Substitutions in an antibody Fv modeled against a helix-turn-helix protein

The target was a helix-turn-helix protein from Bacteroidota: MTEENTFLYSIGRNIAKLRRKKGLSQLDVCAEIKMEKPNLSSIENGRQNVTSLTLLKIAKAIGVEVKEFFEI

The starting Fv, numbered sequentially along each chain, was: VH: QVQLVQSGAEVKKPGSSVKVSCKASGGTFDDDNVHWVRQAPGQGLEWMGEIIFSNLATDYNQRFKGRVTITADESTSTAYMELSSLRSEDTAVYYCARENPIIPSSLLDIWGQGTLVTVSS VL: DIVMTQTPLSLSVTPGQPASISCRSSQSLVLYGGVIPLHWYLQKPGQSPQLLIYEVSNRFSGVPDRFSGSGSGTDFTLKISRVEAEDVGVYYCMQSLLGRLTFGQGTKLEIK

In silico complex, binder last:
């Protein structure tokens, strides 16, 4: 249980970091992948488990490789 | 650069409520996580809770659950903390603080100046 | 809740001498990937807390290199190699695992 929560949190916070390094808002990413802003916010704060295909969409919208979400 | 400017000191009676504001100046809170931390006179720091500005979700320290309400106004980049049913033990300086936007850990790098709330009995 | 325990609670140091502050957590702070969200703050008299060290050992911008942090798992240490008058204040460790924060009780550092 704690391991799963720390996993989701680590991924989410790294997504936020990489998005901000690219100068993108959450709205910028959400508009590109047609996602509701509250959903991306929940993902970035480790409160939502998502599919690998959703991570791929987010990575493409940010302009990074999916593997970078896991490089902590 | 970005500064957090809090509302002024307040004197309150037991049983009343207080609402403290925290405004981003020189920037916005767009998708930031904002935390509230208090410090009773001569005591340590106590985390009260947070709000995620981008979806307004909150998370509270269980010791304050039921008495603390954290809200935000996205249009003015202002966070609010309201503490109800005040007691003399709630006399403290209340700080808002922002998480660092680059470092993944939830660490508080920018703090407001603090708001003294005095509950006199 | 994760309890953070600091020792000592008060420290009186001759200028130029080293100081060491310990912080222990009630459970492991290790995140997936090995990150440890354990941070150190200094609150100088009359001021808001300021960040000194983040993620165990990283000095925040503008923090002198006489400050260093170490530790892992549940045991952490802040060291000041040569205490100066400007170092007076209360030092707090803080954990931020899962975005839920708890602080140590604080260690008051004074010059004797």
């Amino acid at each position: 249980m704690t391991e799963e929560n720390t996993f989701l949190y680590s991924i989410g916070r790294n997504i936020a970091k990489l998005r901000r390094k690219k100068g993108l808002s959450q709205l910028d990413v959400c508009a590109e992948i047609k996602m509701e802003k509250p959903n991306l916010s929940s993902i970035e704060n480790g409160r939502q488990n998502v599919t690998s295909l959703t991570l791929l969409k987010i990575a493409k919208a940010i302009g990074v490789e999916v593997k970078e979400f896991f490089e902590i | 650069q970005v500064q957090l400017v809090q509302s002024g000191a307040e004197v309150k009676k037991p049983g009343s409520s207080v609402k403290v504001s925290c405004k981003a100046s020189g920037g916005t809170f767009d998708d930031d996580n904002v935390h509230w931390v208090r410090q009773a006179p001569g005591q340590g720091l106590e985390w009260m809770g947070e709000i995620i500005f981008s979806n307004l979700a909150t998370d509270y320290n269980q010791r304050f659950k039921g008495r603390v309400t954290i809200t935000a106004d996205e249009s003015t980049s202002t966070a609010y903390m309201e503490l109800s049913s005040l007691r003399s033990e709630d006399t403290a300086v209340y700080y808002c603080a922002r998480e660092n936007p680059i470092i993944p850990s939830s660490l508080l790098d920018i703090w407001g100046q603090g708001t003294l709330v005095t509950v006199s009995s | 809740d994760i309890v953070m325990t600091q020792t000592p609670l008060s420290l009186s140091v001759t200028p130029g001498q080293p100081a060491s502050i310990s912080c222990r957590s009630s459970q492991s702070l290790v995140l997936y990937g090995g990150v440890i969200p354990l941070h150190w703050y200094l609150q100088k008299p009359g001021q808001s807390p300021q960040l000194l060290i983040y993620e165990v050992s990283n000095r925040f911008s503008g923090v002198p290199d006489r400050f260093s942090g170490s530790g892992s798992g549940t045991d952490f240490t802040l060291k000041i190699s040569r205490v100066e008058a400007e170092d007076v204040g209360v030092y707090y460790c803080m954990q931020s695992l899962l975005g839920r924060l708890t602080f140590g009780q604080g260690t008051k550092l004074e010059i004797k």

All structures and effects on binding were computed, and none was tested by experiment.

Step 1 made VL p.Tyr32Phe in CDR-L1. The tyrosine had no assignable contacts, because the starting design could not be placed reliably on the target. With the substitution in place, predicted binding was stronger, and the variant became the incumbent, the design on which further substitutions were made. VL Phe32 lay against target Phe7, Ser10 and Ile11, with a backbone hydrogen bond to Ser10. An aromatic ring plausibly suited this largely nonpolar patch, but the contacts did not explain why removing the hydroxyl helped.

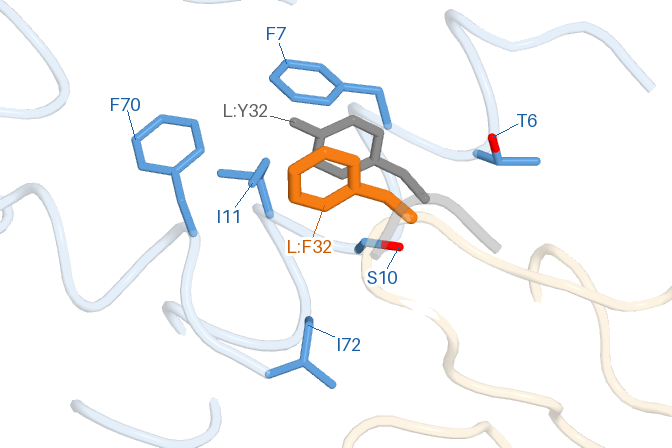
VL p.Tyr32Phe, with the old side chain in gray, the new one in orange, and target residues including Phe7, Ser10 and Ile11 in blue. Here and below, any dashes link polar atoms that lie close in one sampled model; the text counts only contacts that most of the models share.

Step 2 introduced VH p.Pro104Val in CDR-H3, where the proline had rested on target Arg13 and Lys17. Modeled binding was judged better than the incumbent's, and the substitution was kept. The backbones of VH Val104 and Ser105 now hydrogen-bonded to target Arg13, and the valine met target Ile72, which VL Val35 no longer touched. Removing the proline ring may have let the loop adjust while keeping a compact nonpolar side chain.

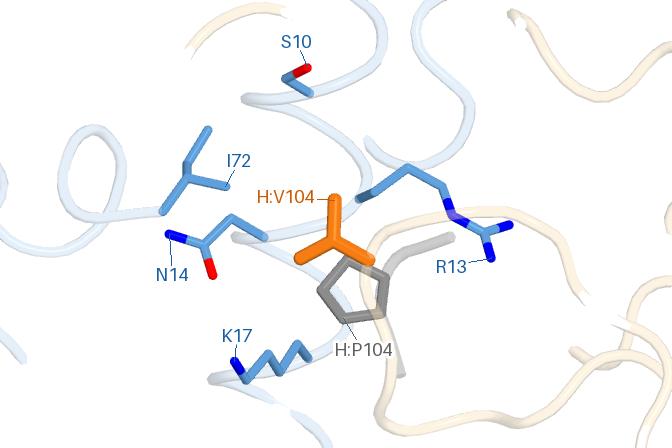
VH p.Pro104Val with target Arg13, Lys17 and Ile72.

In step 3, VH p.Glu99Tyr replaced a CDR-H3 glutamate that formed a salt bridge with target Arg13. Versus the incumbent, the variant was predicted to bind far worse and was discarded. No reliable complex emerged. A bulky neutral ring probably could not replace the charge pairing.

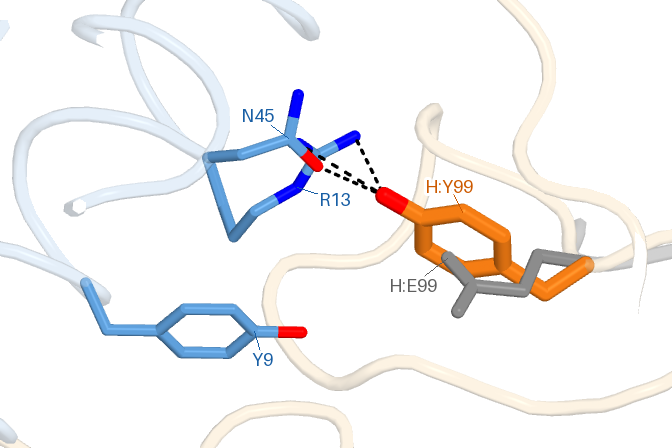
VH p.Glu99Tyr with target Tyr9, Arg13 and Asn45.

Step 4 tested VL p.Leu98Phe in CDR-L3, where the leucine contacted target Met1, Asn5, Thr6 and Tyr9. The variant ranked far below the incumbent in predicted binding and was dropped. Its position on the target was uncertain, perhaps because the larger, rigid ring fitted poorly against the start of the target's first helix.

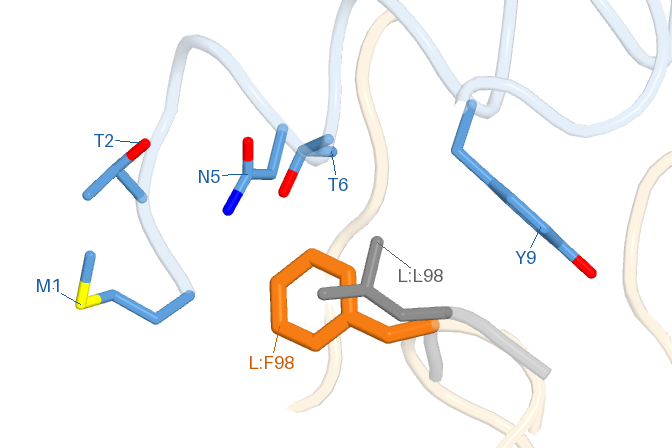
VL p.Leu98Phe with target Met1, Asn5, Thr6 and Tyr9.

Step 5 combined VH p.Asn33Ile/p.Ser54Thr. The CDR-H1 asparagine had hydrogen-bonded to target Asn45, and the CDR-H2 serine to target Gln26 and Ser41. With both substitutions in place, computed binding was much weaker, and the incumbent stood. The model settled on no dependable arrangement. Loss of the amide or crowding by the branched side chains could have been responsible, but the two substitutions were not separated.

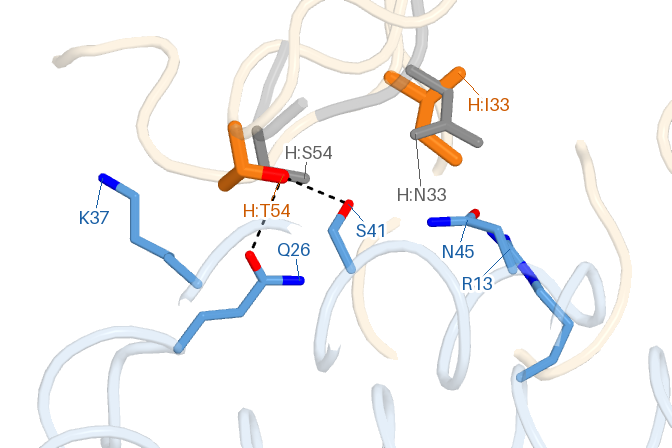
VH p.Asn33Ile/p.Ser54Thr with target Gln26, Ser41 and Asn45.

Step 6, VH p.Ser54Tyr, changed only the serine that bonded to target Gln26 and Ser41. Predicted binding was judged far worse, and the variant was set aside. It could not be positioned with confidence, suggesting that this polar site had little room for a ring.

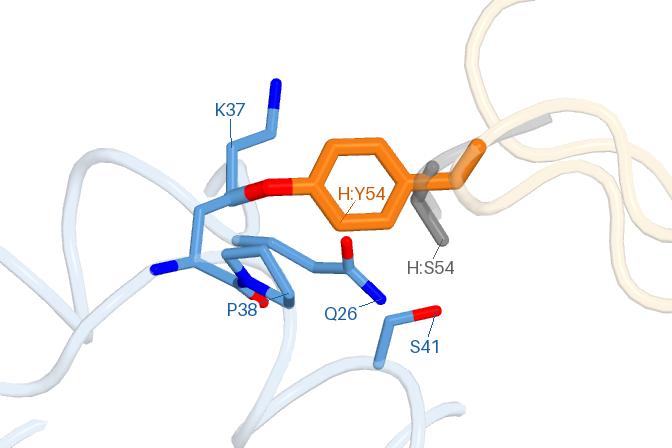
VH p.Ser54Tyr with target Gln26, Lys37, Pro38 and Ser41.

Step 7 made VH p.Ile102Phe in CDR-H3, where the isoleucine lay against target Lys21. Versus the incumbent, the variant was expected to bind better, and it was carried forward. The phenylalanine rested on target Arg20 instead, and its flat ring may have offered a favorable surface for the long arginine side chain.

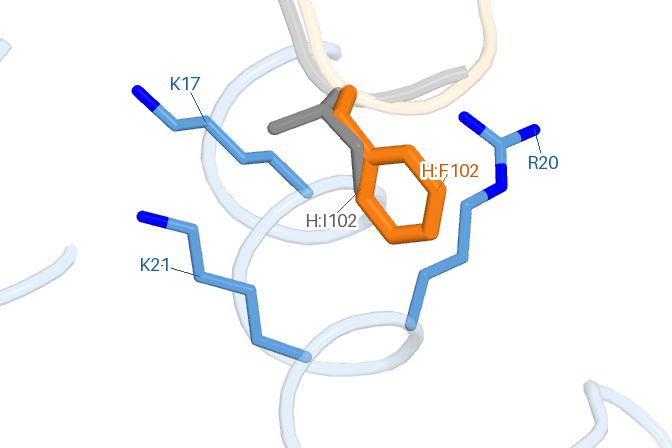
VH p.Ile102Phe with target Lys17, Arg20 and Lys21.

Step 8 introduced VH p.Asp31Glu/p.Ser106Ala. The CDR-H1 aspartate had formed salt bridges with target Arg19 and Arg20 and a backbone hydrogen bond to the latter, while touching target Gln26 and lying near the like charge of target Glu44. The CDR-H3 serine only grazed target Tyr9 and Arg13. The pair ranked above the incumbent in modeled binding, and both were kept. VH Glu31 retained the salt bridges, hydrogen-bonded to the backbone of target Gln26 and no longer lay close to target Glu44. VH Ala106 remained peripheral, and VH Asp30 lost its salt bridge with target Lys37. Reduced repulsion may have helped, although neither substitution could be credited alone.

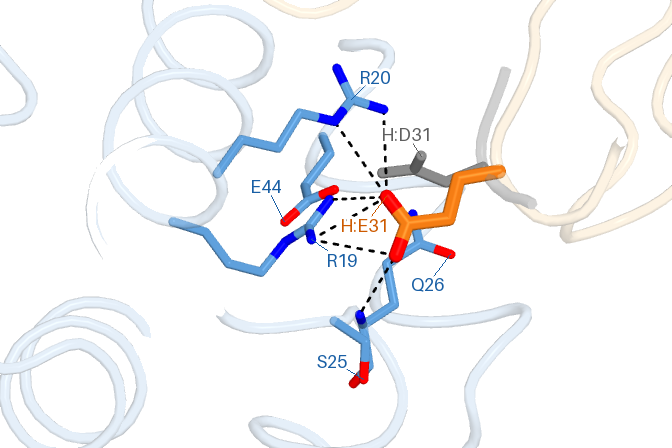
VH p.Asp31Glu with target Arg19, Arg20, Gln26 and Glu44.

In step 9, VH p.Pro101Gln replaced a CDR-H3 proline that touched target Arg20 and made a backbone hydrogen bond to it. With glutamine in place, predicted binding was about the same, and the incumbent was retained. Both contacts persisted, and VH Asp30 regained its salt bridge with target Lys37. The backbone seemed to matter more here than the side chain.

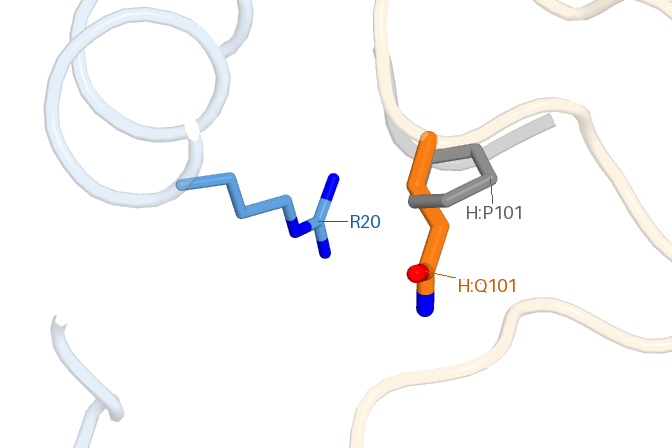
VH p.Pro101Gln with target Arg20.

Step 10 tested VL p.Leu98Ser, removing a side chain that then lay against target Asn5, Thr6 and Tyr9. Computed binding was judged worse, and leucine stayed. The serine touched only target Met1. VL Leu31 and Phe32 lost packing against target Thr6 and Ser10, respectively, and VH Ile103 lost its backbone bond to target Arg13. New CDR-L1 contacts with target Phe70 and Ile72 apparently did not compensate. Together with step 4, this suggested a preference for a medium-sized aliphatic residue.

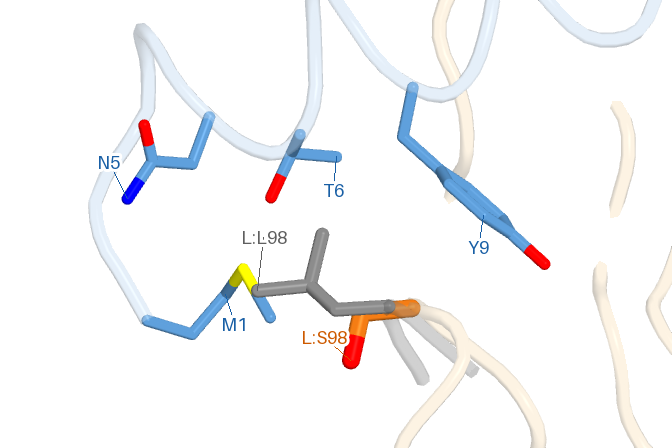
VL p.Leu98Ser with target Met1, Asn5, Thr6 and Tyr9.

Step 11 combined VH p.Glu31Trp/VL p.Gly99Asp. The glutamate had engaged target Arg19, Arg20 and Gln26, whereas the CDR-L3 glycine scarcely reached target Tyr9. Versus the incumbent, the variant was predicted to bind far worse and was rejected. VH Trp31 merely brushed target Arg20, and VH Ser54 lost its bond to target Gln26. VL Asp99 gained a hydrogen bond to target Tyr9 and a salt bridge with target Arg13, and new backbone bonds formed elsewhere. Losing the glutamate's salt bridges may have outweighed these gains, but neither substitution was tested alone.

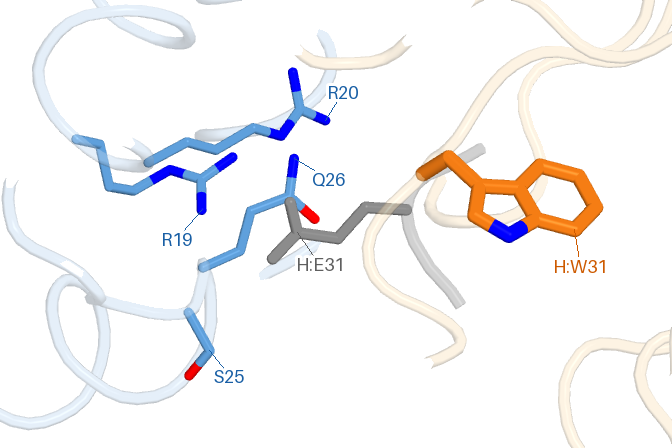
VH p.Glu31Trp with target Arg19, Arg20 and Gln26.

Step 12 made VH p.Ala106Glu, at a residue in marginal contact with target Tyr9 and Arg13. The variant ranked far below the incumbent in expected binding and was not kept. The glutamate lay against target Tyr9 and hydrogen-bonded to it. VH Asp30 regained its salt bridge with target Lys37, but VH Glu50 lost its own with target Arg47. Accommodating a longer, charged side chain may have shifted the interface.

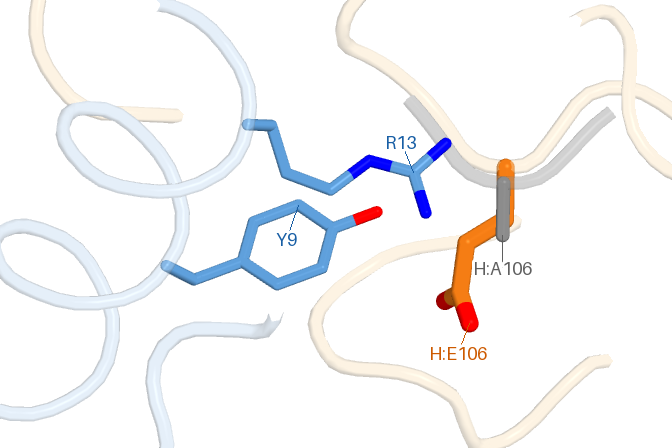
VH p.Ala106Glu with target Tyr9 and Arg13.

In step 13, VH p.Ser54His replaced the hydroxyl-bearing partner of target Gln26 and Ser41. With histidine in place, modeled binding was much weaker, and serine was retained. The histidine touched and hydrogen-bonded to target Lys37 instead. As with tyrosine, the ring was probably too large to occupy the serine's site.

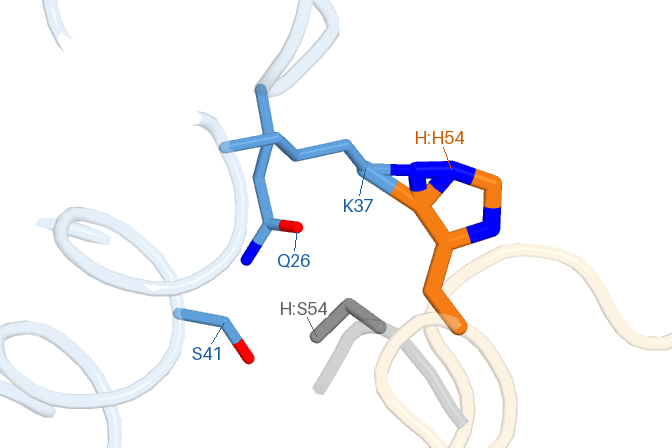
VH p.Ser54His with target Gln26, Lys37 and Ser41.

Step 14, VL p.Phe32Tyr, restored the starting residue where phenylalanine contacted target Phe7, Ser10, Ile11 and Ile72. Predicted binding was judged equivalent, and the incumbent stood. Tyrosine made the same contacts, including the backbone bond to target Ser10. Either ring appeared to serve in this background, so the gain in step 1 did not imply a general penalty for the hydroxyl.

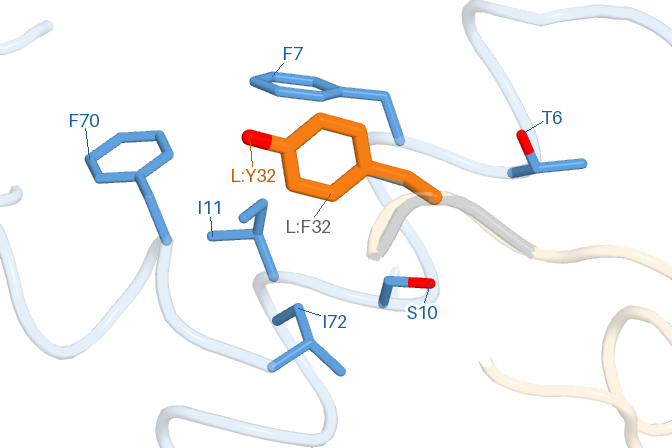
VL p.Phe32Tyr with target Phe7, Ser10, Ile11 and Ile72.

Step 15 introduced VH p.Asn33Arg at the residue hydrogen-bonded to target Asn45. Versus the incumbent, the variant was computed to bind far worse and was discarded. The arginine kept that bond but lay near target Arg13 and Arg47, and VH Ile103 and Ser105 lost their backbone bonds to target Arg13. Repulsion between positive charges probably disturbed this network.

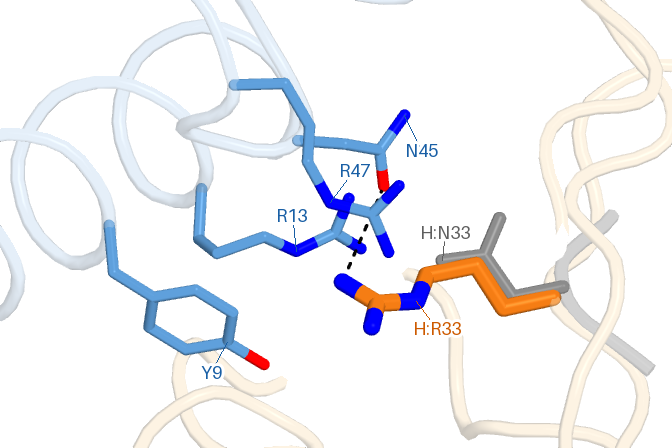
VH p.Asn33Arg with target Arg13, Asn45 and Arg47.

Step 16 tested VH p.Val104Gln, where the valine touched target Ile72 and bonded through its backbone to target Arg13. The variant ranked below the incumbent in predicted binding and was dropped. Glutamine kept the backbone bond, lay against target Arg13 and hydrogen-bonded to the backbone of target Ser10, but neither it nor VL Phe32 touched target Ile72. The polar contact apparently did not repay the lost nonpolar packing.

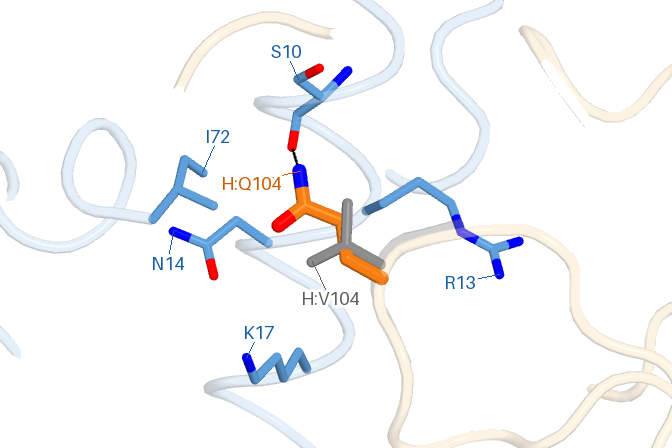
VH p.Val104Gln with target Ser10, Arg13 and Ile72.

The best design overall was the incumbent from step 8, carrying VH p.Asp31Glu/p.Ile102Phe/p.Pro104Val/p.Ser106Ala and VL p.Tyr32Phe. Its predicted binding was far better than that of the starting design, and its interface was modeled with moderate confidence.

Its sequence was: VH: QVQLVQSGAEVKKPGSSVKVSCKASGGTFDEDNVHWVRQAPGQGLEWMGEIIFSNLATDYNQRFKGRVTITADESTSTAYMELSSLRSEDTAVYYCARENPFIVSALLDIWGQGTLVTVSS VL: DIVMTQTPLSLSVTPGQPASISCRSSQSLVLFGGVIPLHWYLQKPGQSPQLLIYEVSNRFSGVPDRFSGSGSGTDFTLKISRVEAEDVGVYYCMQSLLGRLTFGQGTKLEIK

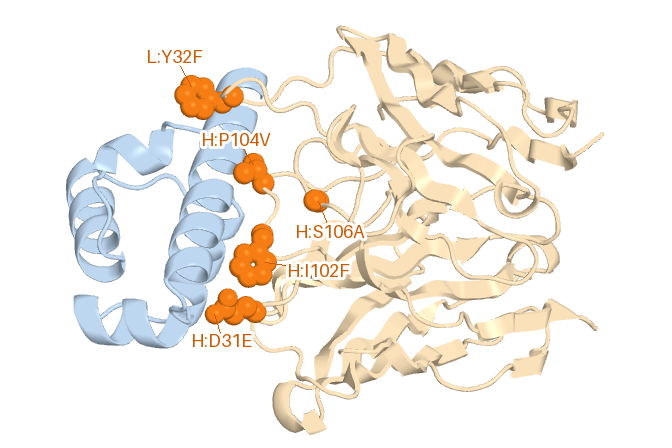
The whole final complex, with the target in pale blue, the binder in pale orange and the side chains that differ from the start as orange spheres.

The predictions favored acidic residues facing the target's arginines: VH Glu31 at Arg19 and Arg20, VH Glu99 at Arg13, and VH Glu50 at Arg47. The backbone of VH residues 103 to 105 also held target Arg13, and VH Phe102 lay against target Arg20. Compact polar residues suited the neighboring surface, with VH Asn33 at target Asn45 and VH Ser54 at target Gln26 and Ser41. Around the target's first helix and Ile72, the models favored leucine at VL 98, either phenylalanine or tyrosine at VL 32, and valine at VH 104. They disfavored aromatic replacements for the salt-bridging glutamates, positive charge at VH 33, rings at VH 54, glutamine at VH 104, glutamate in place of the small residue at VH 106, and either a bulkier or a small polar side chain at VL 98.